Editing an antibody Fv against a Rhizobium DUF982 protein

Target, a DUF982 domain-containing protein from an unclassified Rhizobium (possibly one domain of it): MDKNYWPDPVALKLPELGIRTVENTYDAAAYLMEEWPVDHGEAYDRALRMCLLSIRGKKQPATARRAFIDAANEAHIHIKLAA

Starting Fv: VH: EVQLVESGGGLIQPGGSLRLSCAASGFTVSDYYMSWVRQAPGKGLEWVSVIHISGTIYYADSVKGRFTISRDNSKNTLYLQMSSLRAEDTAVYYCAREAKGSMDYWGQGTMVTVSS VL: DIQMTQSPFTLSASVGDRVTITCRASQSIDLFLNWYQQKPGKAPKLLIYATSWLQSGVPSRFSGSESGTDFTLTISSLQPEDFATYYCQQSSEYPTTFGQGTKVEIK

Modelled complex:
């Protein structure tokens, strides 16, 4: 599957991995599935769904990115958007 | 450790009512989508109902209007109130926790038999 | 409603065999496909979610893949504890639906 590139990356501080920069939807999905501090929440569930739909071309990468940011906020993960 | 324990099954006549309970431990019921799934003897799995974190509820058409899913957060327990029971409702009833769009933990089930 | 059609319904195999189970969706379900294992008298156990993501604690001999609306569960080298019934489930829309099951039996 092709990666869904994000022109404006998202930097976040993950509890066990430290600071990571997310540049595409596939990596975002992998973080949500494998390295997220929680496995539940309305924004979390929406982010997974939007990422998977975006990977299949049914949603824009920007939609997945927005949902990913919302999941980070829900989990109280500090994020920094690149300038 | 995540555990789900169903109870309340038994033998009931058609038209009767039962309430199934699912006691959860190791997680908070209101943090997850929670589902009921049933399996008739020798048959496959059939989804029955789900309650979302928000409290939004969905039912399978076969049970809509007869079954009510609910939860009691103070007891960390999921319920299925069944009424107007029919022979075709005979099954093992499982409760399941949903995470990542899948049912990642299941109870061991409670048997409901609807027979004269 | 989305129908999930599993094949084969029954599969006889020996320890060490490569086993392939197929599940076909009646319409697109994207990547929203899960696989479960059920042993007699036991509750189902999640193996794979989102088509190919392995649940924690599941042996790496299990894998999942897709081509269009055809989804495949593969066991690369069957072990004695893998004799069970396997179910696919679509989680794309309500009502969420399961395949009829595939029973893997000892040959």
């Amino acid at each position: 599957m092709d990666k869904n590139y994000w022109p404006d990356p998202v930097a976040l501080k993950l509890p066990e991995l430290g600071i990571r920069t997310v540049e595409n939807t596939y990596d975002a999905a992998a973080y949500l599935m494998e390295e997220w501090p929680v496995d539940h929440g309305e924004a979390y569930d929406r982010a997974l769904r939007m990422c998977l739909l975006s990977i299949r071309g049914k949603k824009q990468p920007a939609t997945a990115r927005r949902a990913f940011i919302d999941a980070a906020n829900e989990a109280h993960i500090h994020i920094k958007l690149a300038a | 450790e995540v555990q789900l324990v169903e109870s309340g099954g038994g033998l009931i006549q058609p038209g009767g009512s039962l309430r199934l309970s699912c006691a959860a431990s190791g997680f908070t019921v209101s943090d997850y989508y929670m589902s009921w799934v049933r399996q008739a003897p020798g048959k496959g799995l059939e989804w029955v109902s789900v309650i979302h974190i928000s409290g939004t509820i969905y039912y399978a058409d076969s049970v809509k209007g007869r079954f009510t899913i609910s939860r009691d957060n103070s007891k960390n327990t999921l319920y299925l109130q069944m009424s107007s029971l029919r022979a075709e409702d005979t099954a093992v009833y499982y409760c399941a926790r949903e995470a990542k769009g899948s049912m990642d933990y299941w109870g061991q089930g409670t048997m409901v038999t609807v027979s004269s | 409603d989305i129908q999930m059609t599993q094949s084969p319904f029954t599969l006889s195999a020996s320890v060490g065999d490569r086993v392939t189970i197929t599940c076909r969706a009646s319409q697109s379900i994207d990547l929203f496909l899960n696989w479960y294992q059920q042993k007699p008298g036991k509750a189902p156990k999640l193996l794979i979610y989102a088509t190919s993501w392995l649940q924690s604690g599941v042996p790496s001999r299990f894998s999942g893949s897709e081509s269009g609306t055809d989804f495949t569960l593969t066991i690369s080298s069957l072990q004695p504890e893998d004799f069970a019934t396997y179910y696919c489930q679509q989680s794309s829309e309500y009502p969420t639906t399961f395949g009829q099951g595939t029973k893997v039996e000892i040959k």

Binder residues are marked HC (heavy chain) or LC (light chain) and numbered sequentially along each chain. The site combines a helical face, where nonpolar target M33, L48, L52 and L53 lie among charged E34, R49 and R56, with loops carrying D39, H40 and K58. At the start, the LC covers much of the helical face, HC K100 reaches target M33, and HC Y32 meets target D39 and H40.

All structures and binding outcomes here are computed predictions, not measurements. Each design is made from, and compared with, the best so far, called the parent.

Q: Choose one label for HC D104A with LC S28R: beneficial, detrimental or neutral?

A: Neutral, as predicted, so the parent stays. In CDR-H3, alanine removes a negative charge near target D39, while in CDR-L1, arginine adds a positive one near target K58. One repulsion may simply replace another.

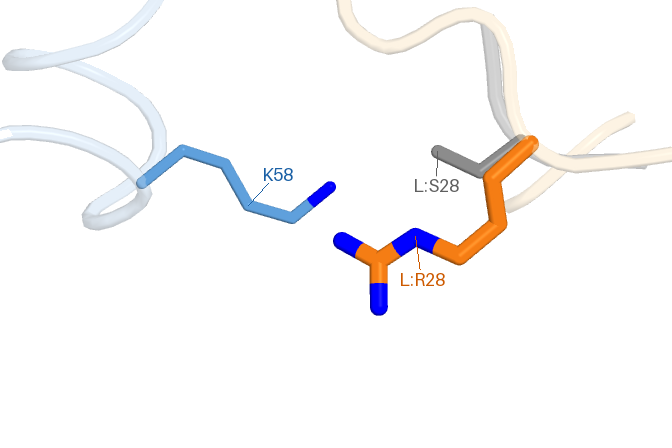
LC S28R beside target K58, with the old side chain gray, the new one orange and target residues blue. Dashes in these pictures mark polar contacts in a single prediction; some don't hold up in repeat predictions, and the text doesn't count them.

Q: Is the HC I53D, HC G101L variant predicted to be the better binder?

A: Yes, predicted better, and both edits carry forward. In CDR-H3, glycine has no steady contact, whereas leucine rests against target L48 and R49. In CDR-H2, aspartate only grazes target G41 and E42, where isoleucine packed. Added nonpolar packing plausibly outweighs that loss, though neither edit is tested alone.

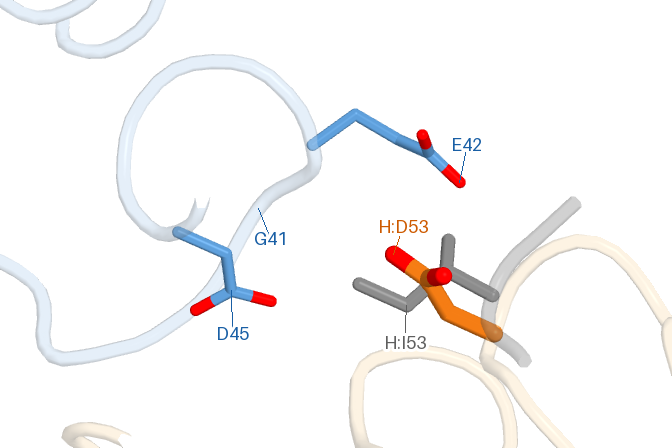
HC I53D with target G41, E42 and D45.

Q: With HC Y33F and LC D30Y, is binding tightened or loosened?

A: Greatly loosened, by the prediction, so the parent stays. HC Y33 in CDR-H1 only brushes target D45, but LC D30 in CDR-L1 touches target L53 and R56 and forms a salt bridge with K58. The variant has no reliable pose, so blaming the lost charge pair is an inference.

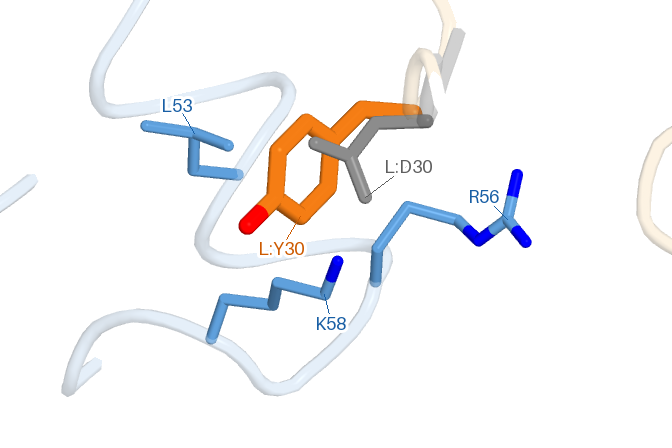
LC D30Y laid onto the parent's pose, with target L53, R56 and K58.

Q: Is LC L31K with LC W53R beneficial, detrimental or neutral?

A: Strongly detrimental in the model, with no dependable pose, and both edits are dropped. LC L31 in CDR-L1 lies against target L52, I55 and R56, and LC W53 in CDR-L2 against target Y26 and M33. Positive side chains probably suit these largely nonpolar contacts poorly.

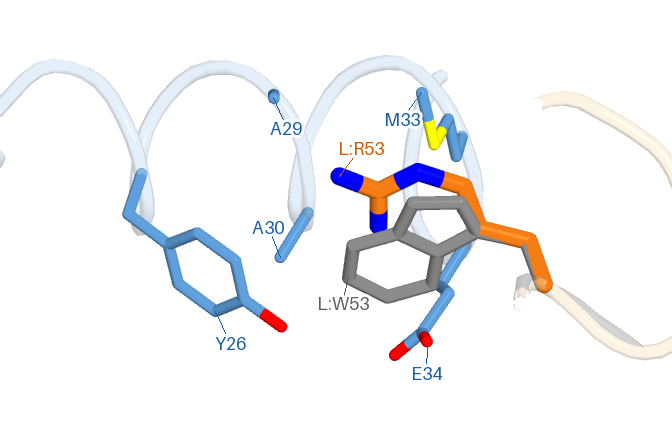
LC W53R laid onto the parent's pose, with target Y26, A30, M33 and E34.

Q: Is the HC K100S, LC A50F variant predicted to bind better?

A: No, predicted far worse, and the parent stays. HC K100 in CDR-H3 hydrogen-bonds to the target M33 backbone and packs against M33 and Y44, while LC A50 in CDR-L2 touches target L52. Serine may be too short and phenylalanine too bulky, but no trustworthy pose confirms either idea.

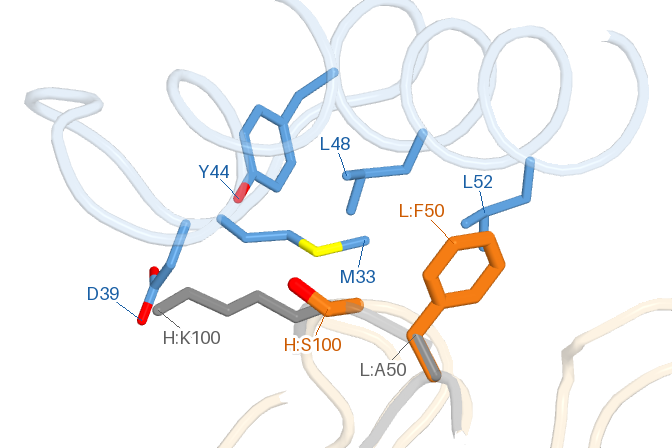
HC K100S and LC A50F laid onto the parent's pose, with target M33, Y44 and L52.

Q: With HC K100E and LC F32W, is binding tightened or loosened?

A: Much loosened, as modelled, with no settled pose, so neither edit is kept. Glutamate cannot donate lysine's hydrogen bond to the target M33 backbone. In CDR-L1, tryptophan may crowd the place where LC F32 meets target R49, L52 and L53.

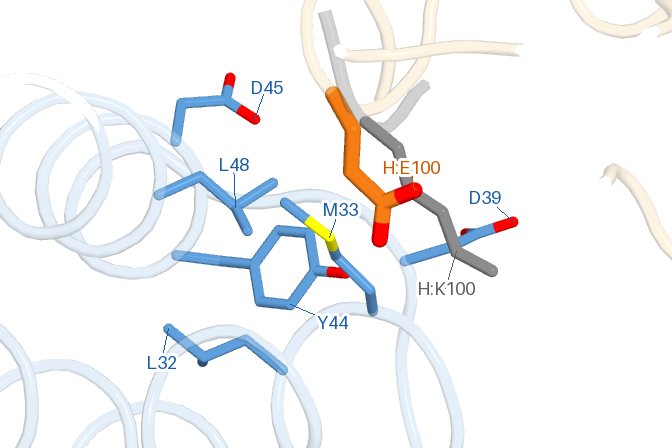
HC K100E laid onto the parent's pose, with target M33, D39, Y44 and D45.

Q: Choose one label for LC W53R with LC T96S: beneficial, detrimental or neutral?

A: Detrimental, by prediction, so the parent stays. Arginine keeps contact with target M33 and gains a salt bridge to E34, but loses tryptophan's contact with Y26. LC position 96 in CDR-L3 has no steady contact either way. The charge pair seemingly cannot replace aromatic packing.

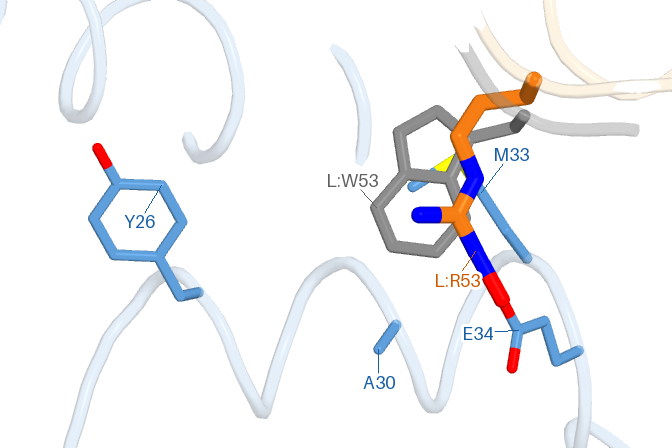
LC W53R with target Y26, A30, M33 and E34.

Q: Is the HC S54R, LC L31F variant predicted to be the better binder?

A: No, predicted worse, and both edits are dropped. In CDR-H2, arginine forms a salt bridge to target E42 that serine lacks, while phenylalanine keeps leucine's partners. However, HC Y32 stops packing against target D39, and LC A50 against target L52, which may outweigh the gain.

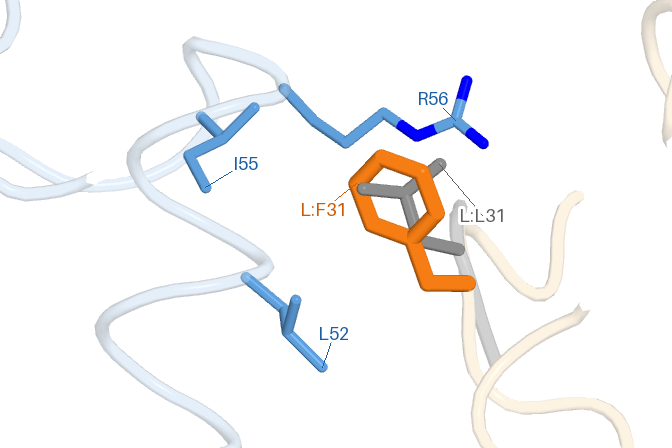
LC L31F with target L52, I55 and R56.

Q: With LC L31R and LC S91A, is binding tightened or loosened?

A: Sharply loosened in the prediction, with no reliable pose, so the parent stays. Arginine would put positive charge where leucine touches target R56. LC S91 in CDR-L3 has a backbone hydrogen bond with target R49, which alanine might disturb indirectly.

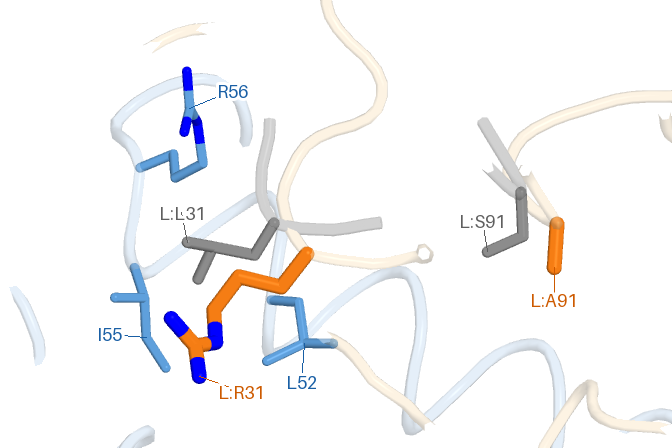
LC L31R and LC S91A with target L52, I55 and R56.

Q: Is HC G55E with HC Y58H beneficial, detrimental or neutral?

A: Beneficial, as computed, and both edits join the parent. Neither CDR-H2 position steadily touches the target before or after, so the contacts do not explain the gain.

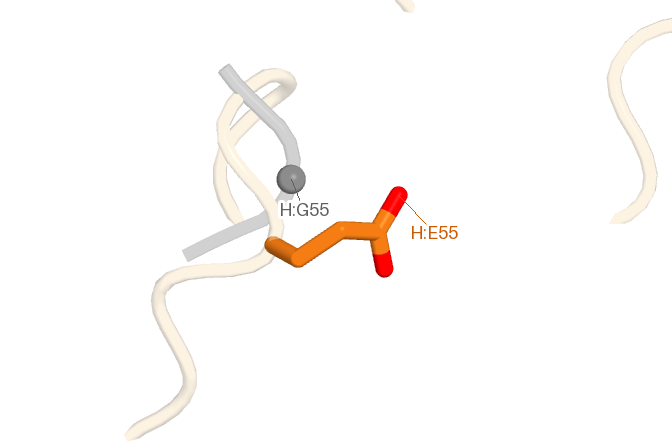
HC G55E, with no target residue close enough to draw.

Q: Is the HC A99K, LC D30F variant predicted to bind better?

A: No, predicted far worse, with no dependable pose, and the parent stays. HC A99 in CDR-H3 only grazes target D39, and lysine may not fit there. Phenylalanine, like tyrosine earlier, cannot keep the salt bridge from LC D30 to target K58, a possible shared cause.

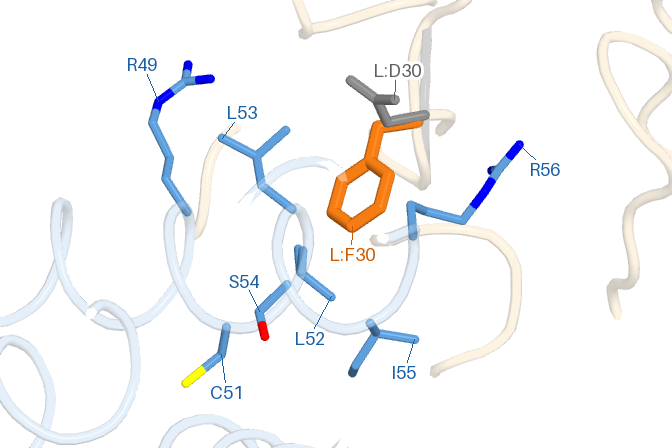
LC D30F laid onto the parent's pose, with target L52, L53 and R56.

Q: With HC H52K and LC S92R, is binding tightened or loosened?

A: Tightened, by the look of the model, and both edits carry forward. HC position 52 in CDR-H2 has no steady contact either way. In CDR-L3, serine brushes target R49, and arginine puts a like charge near it. That would ordinarily repel, so the contacts leave this result unexplained.

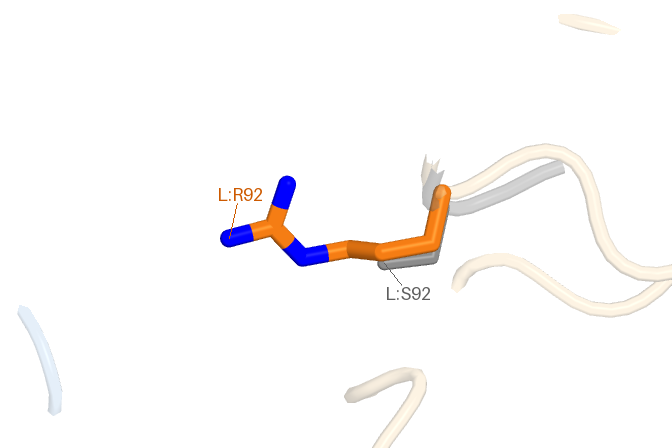
LC S92R, with no target residue close enough to draw.

Q: Choose one label for HC Y32N with LC W53M: beneficial, detrimental or neutral?

A: Strongly detrimental, by prediction, with no settled pose, so the parent stays. HC Y32 in CDR-H1 packs against and hydrogen-bonds to target D39 and H40, while LC W53 now covers target Y26, A30, M33 and E34. The smaller replacements probably cannot match the rings' coverage.

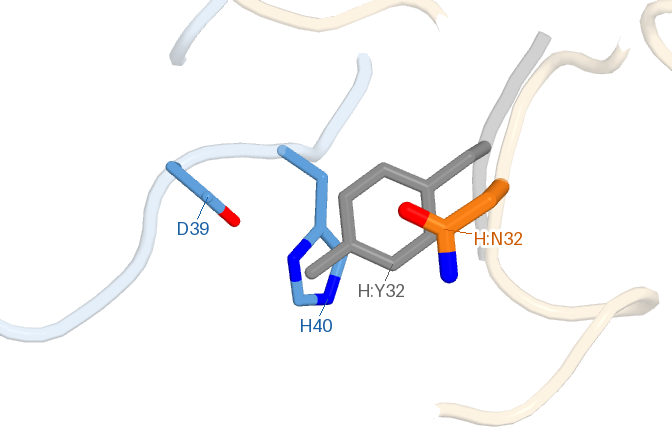
HC Y32N laid onto the parent's pose, with target D39 and H40.

Q: Is the LC L31Y, LC W53R variant predicted to be the better binder?

A: No, predicted far worse, and neither edit is kept. Tyrosine retains leucine's partners. Arginine again pairs with target E34 but gives up Y26 and A30, and HC K100 loses target L48. Lost packing is a likely cause.

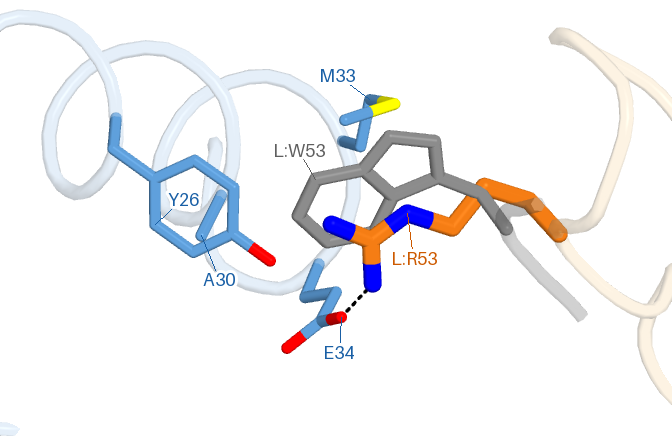
LC W53R with target Y26, A30, M33 and E34.

Q: With HC Y33F and LC S52D, is binding tightened or loosened?

A: Loosened, as modelled, so the parent stays. Phenylalanine packs against target E42 and D45, where tyrosine only grazed D45, and LC position 52 in CDR-L2 remains without steady contact. HC Y32 loses its hydrogen bond to target H40, and HC K100 its contact with target L48, perhaps offsetting the new packing.

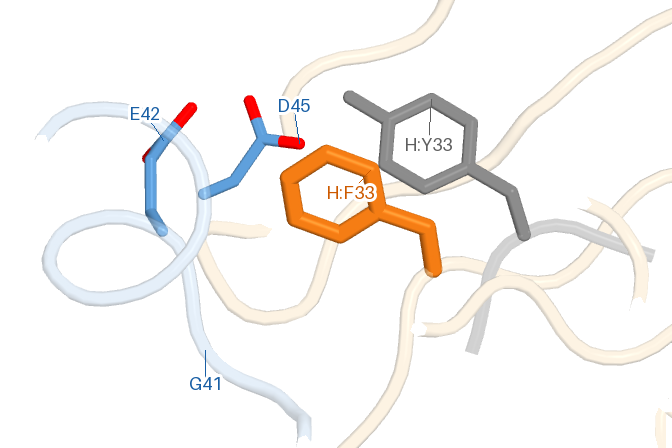
HC Y33F with target G41, E42 and D45.

Q: Is HC Y33F with LC L31Y beneficial, detrimental or neutral?

A: Neutral in the prediction, and the parent stays. Phenylalanine again meets target E42 and D45, HC K100 again loses target L48, and tyrosine keeps target L52, I55 and R56. This pair seems tolerated, which casts suspicion on their earlier partners, LC D30Y, LC S52D and LC W53R.

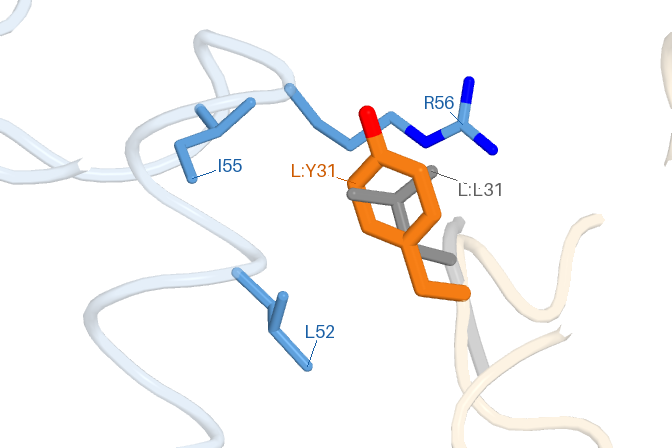
LC L31Y with target L52, I55 and R56.

Q: Is the LC W53R, LC R92S variant predicted to bind better?

A: No, predicted far worse, and both edits are dropped. Serine replaces the like charge near target R49 with a backbone hydrogen bond, and LC R53 pairs with target E34 while losing Y26 and A30. Losing tryptophan probably costs more than these polar contacts repay, and undoing LC S92R may also contribute.

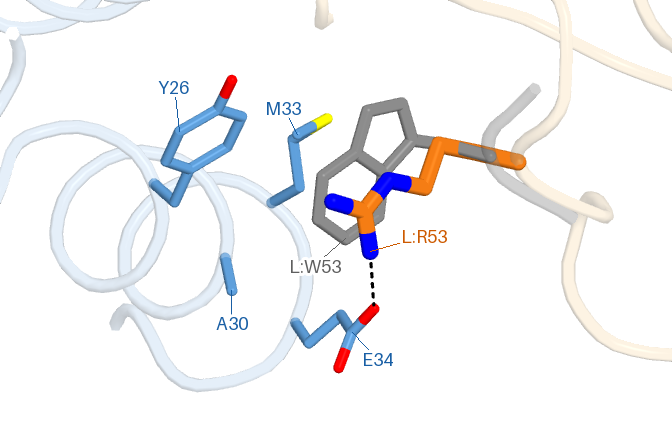
LC W53R with target Y26, A30, M33 and E34.

Q: With HC D31S and HC K100P, is binding tightened or loosened?

A: Greatly loosened, as computed, with no reliable pose, so the parent stays. HC D31 in CDR-H1 rests on target H40, and HC K100 on target M33 and L48. Serine offers less surface, while proline cannot make lysine's hydrogen bond and may bend CDR-H3.

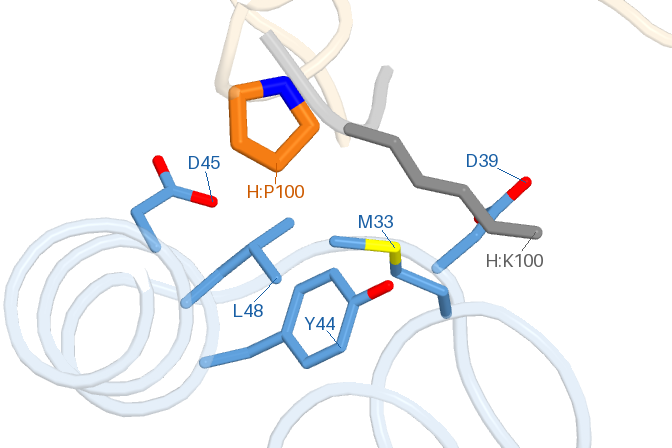
HC K100P laid onto the parent's pose, with target M33, Y44 and L48.

The best design overall carries HC H52K, I53D, G55E, Y58H and G101L, plus LC S92R. It is predicted to bind far better than the start, with moderate confidence in the modelled interface.

Final Fv: VH: EVQLVESGGGLIQPGGSLRLSCAASGFTVSDYYMSWVRQAPGKGLEWVSVIKDSETIHYADSVKGRFTISRDNSKNTLYLQMSSLRAEDTAVYYCAREAKLSMDYWGQGTMVTVSS VL: DIQMTQSPFTLSASVGDRVTITCRASQSIDLFLNWYQQKPGKAPKLLIYATSWLQSGVPSRFSGSESGTDFTLTISSLQPEDFATYYCQQSREYPTTFGQGTKVEIK

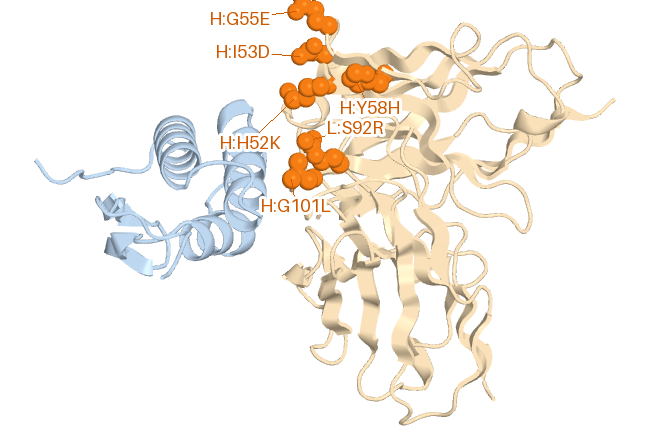
The final complex, with the target pale blue, the binder pale orange and side chains that differ from the start as orange spheres.

The predictions favor nonpolar coverage of the helical face: tryptophan at LC 53 over target Y26, A30 and M33, phenylalanine at LC 32 over target L52 and L53, and leucine at HC 101 against target R49. LC 31 suits leucine, with tyrosine apparently tolerated. They also favor keeping HC K100 bonded to the target M33 backbone, HC Y32 at target D39 and H40, and an acid at LC 30 facing target K58. Salt bridges from HC R97 to target D39 and LC E66 to target R56 persist but are untested.

The predictions disfavor designs that replace LC W53, LC D30 or HC K100, or put positive charge at LC 31, and a new salt bridge does not appear to make up for lost packing. Because the edits come in pairs, these preferences are inferences, and some gains, including those involving HC 52, 55 and 58, have no explanation in the contacts.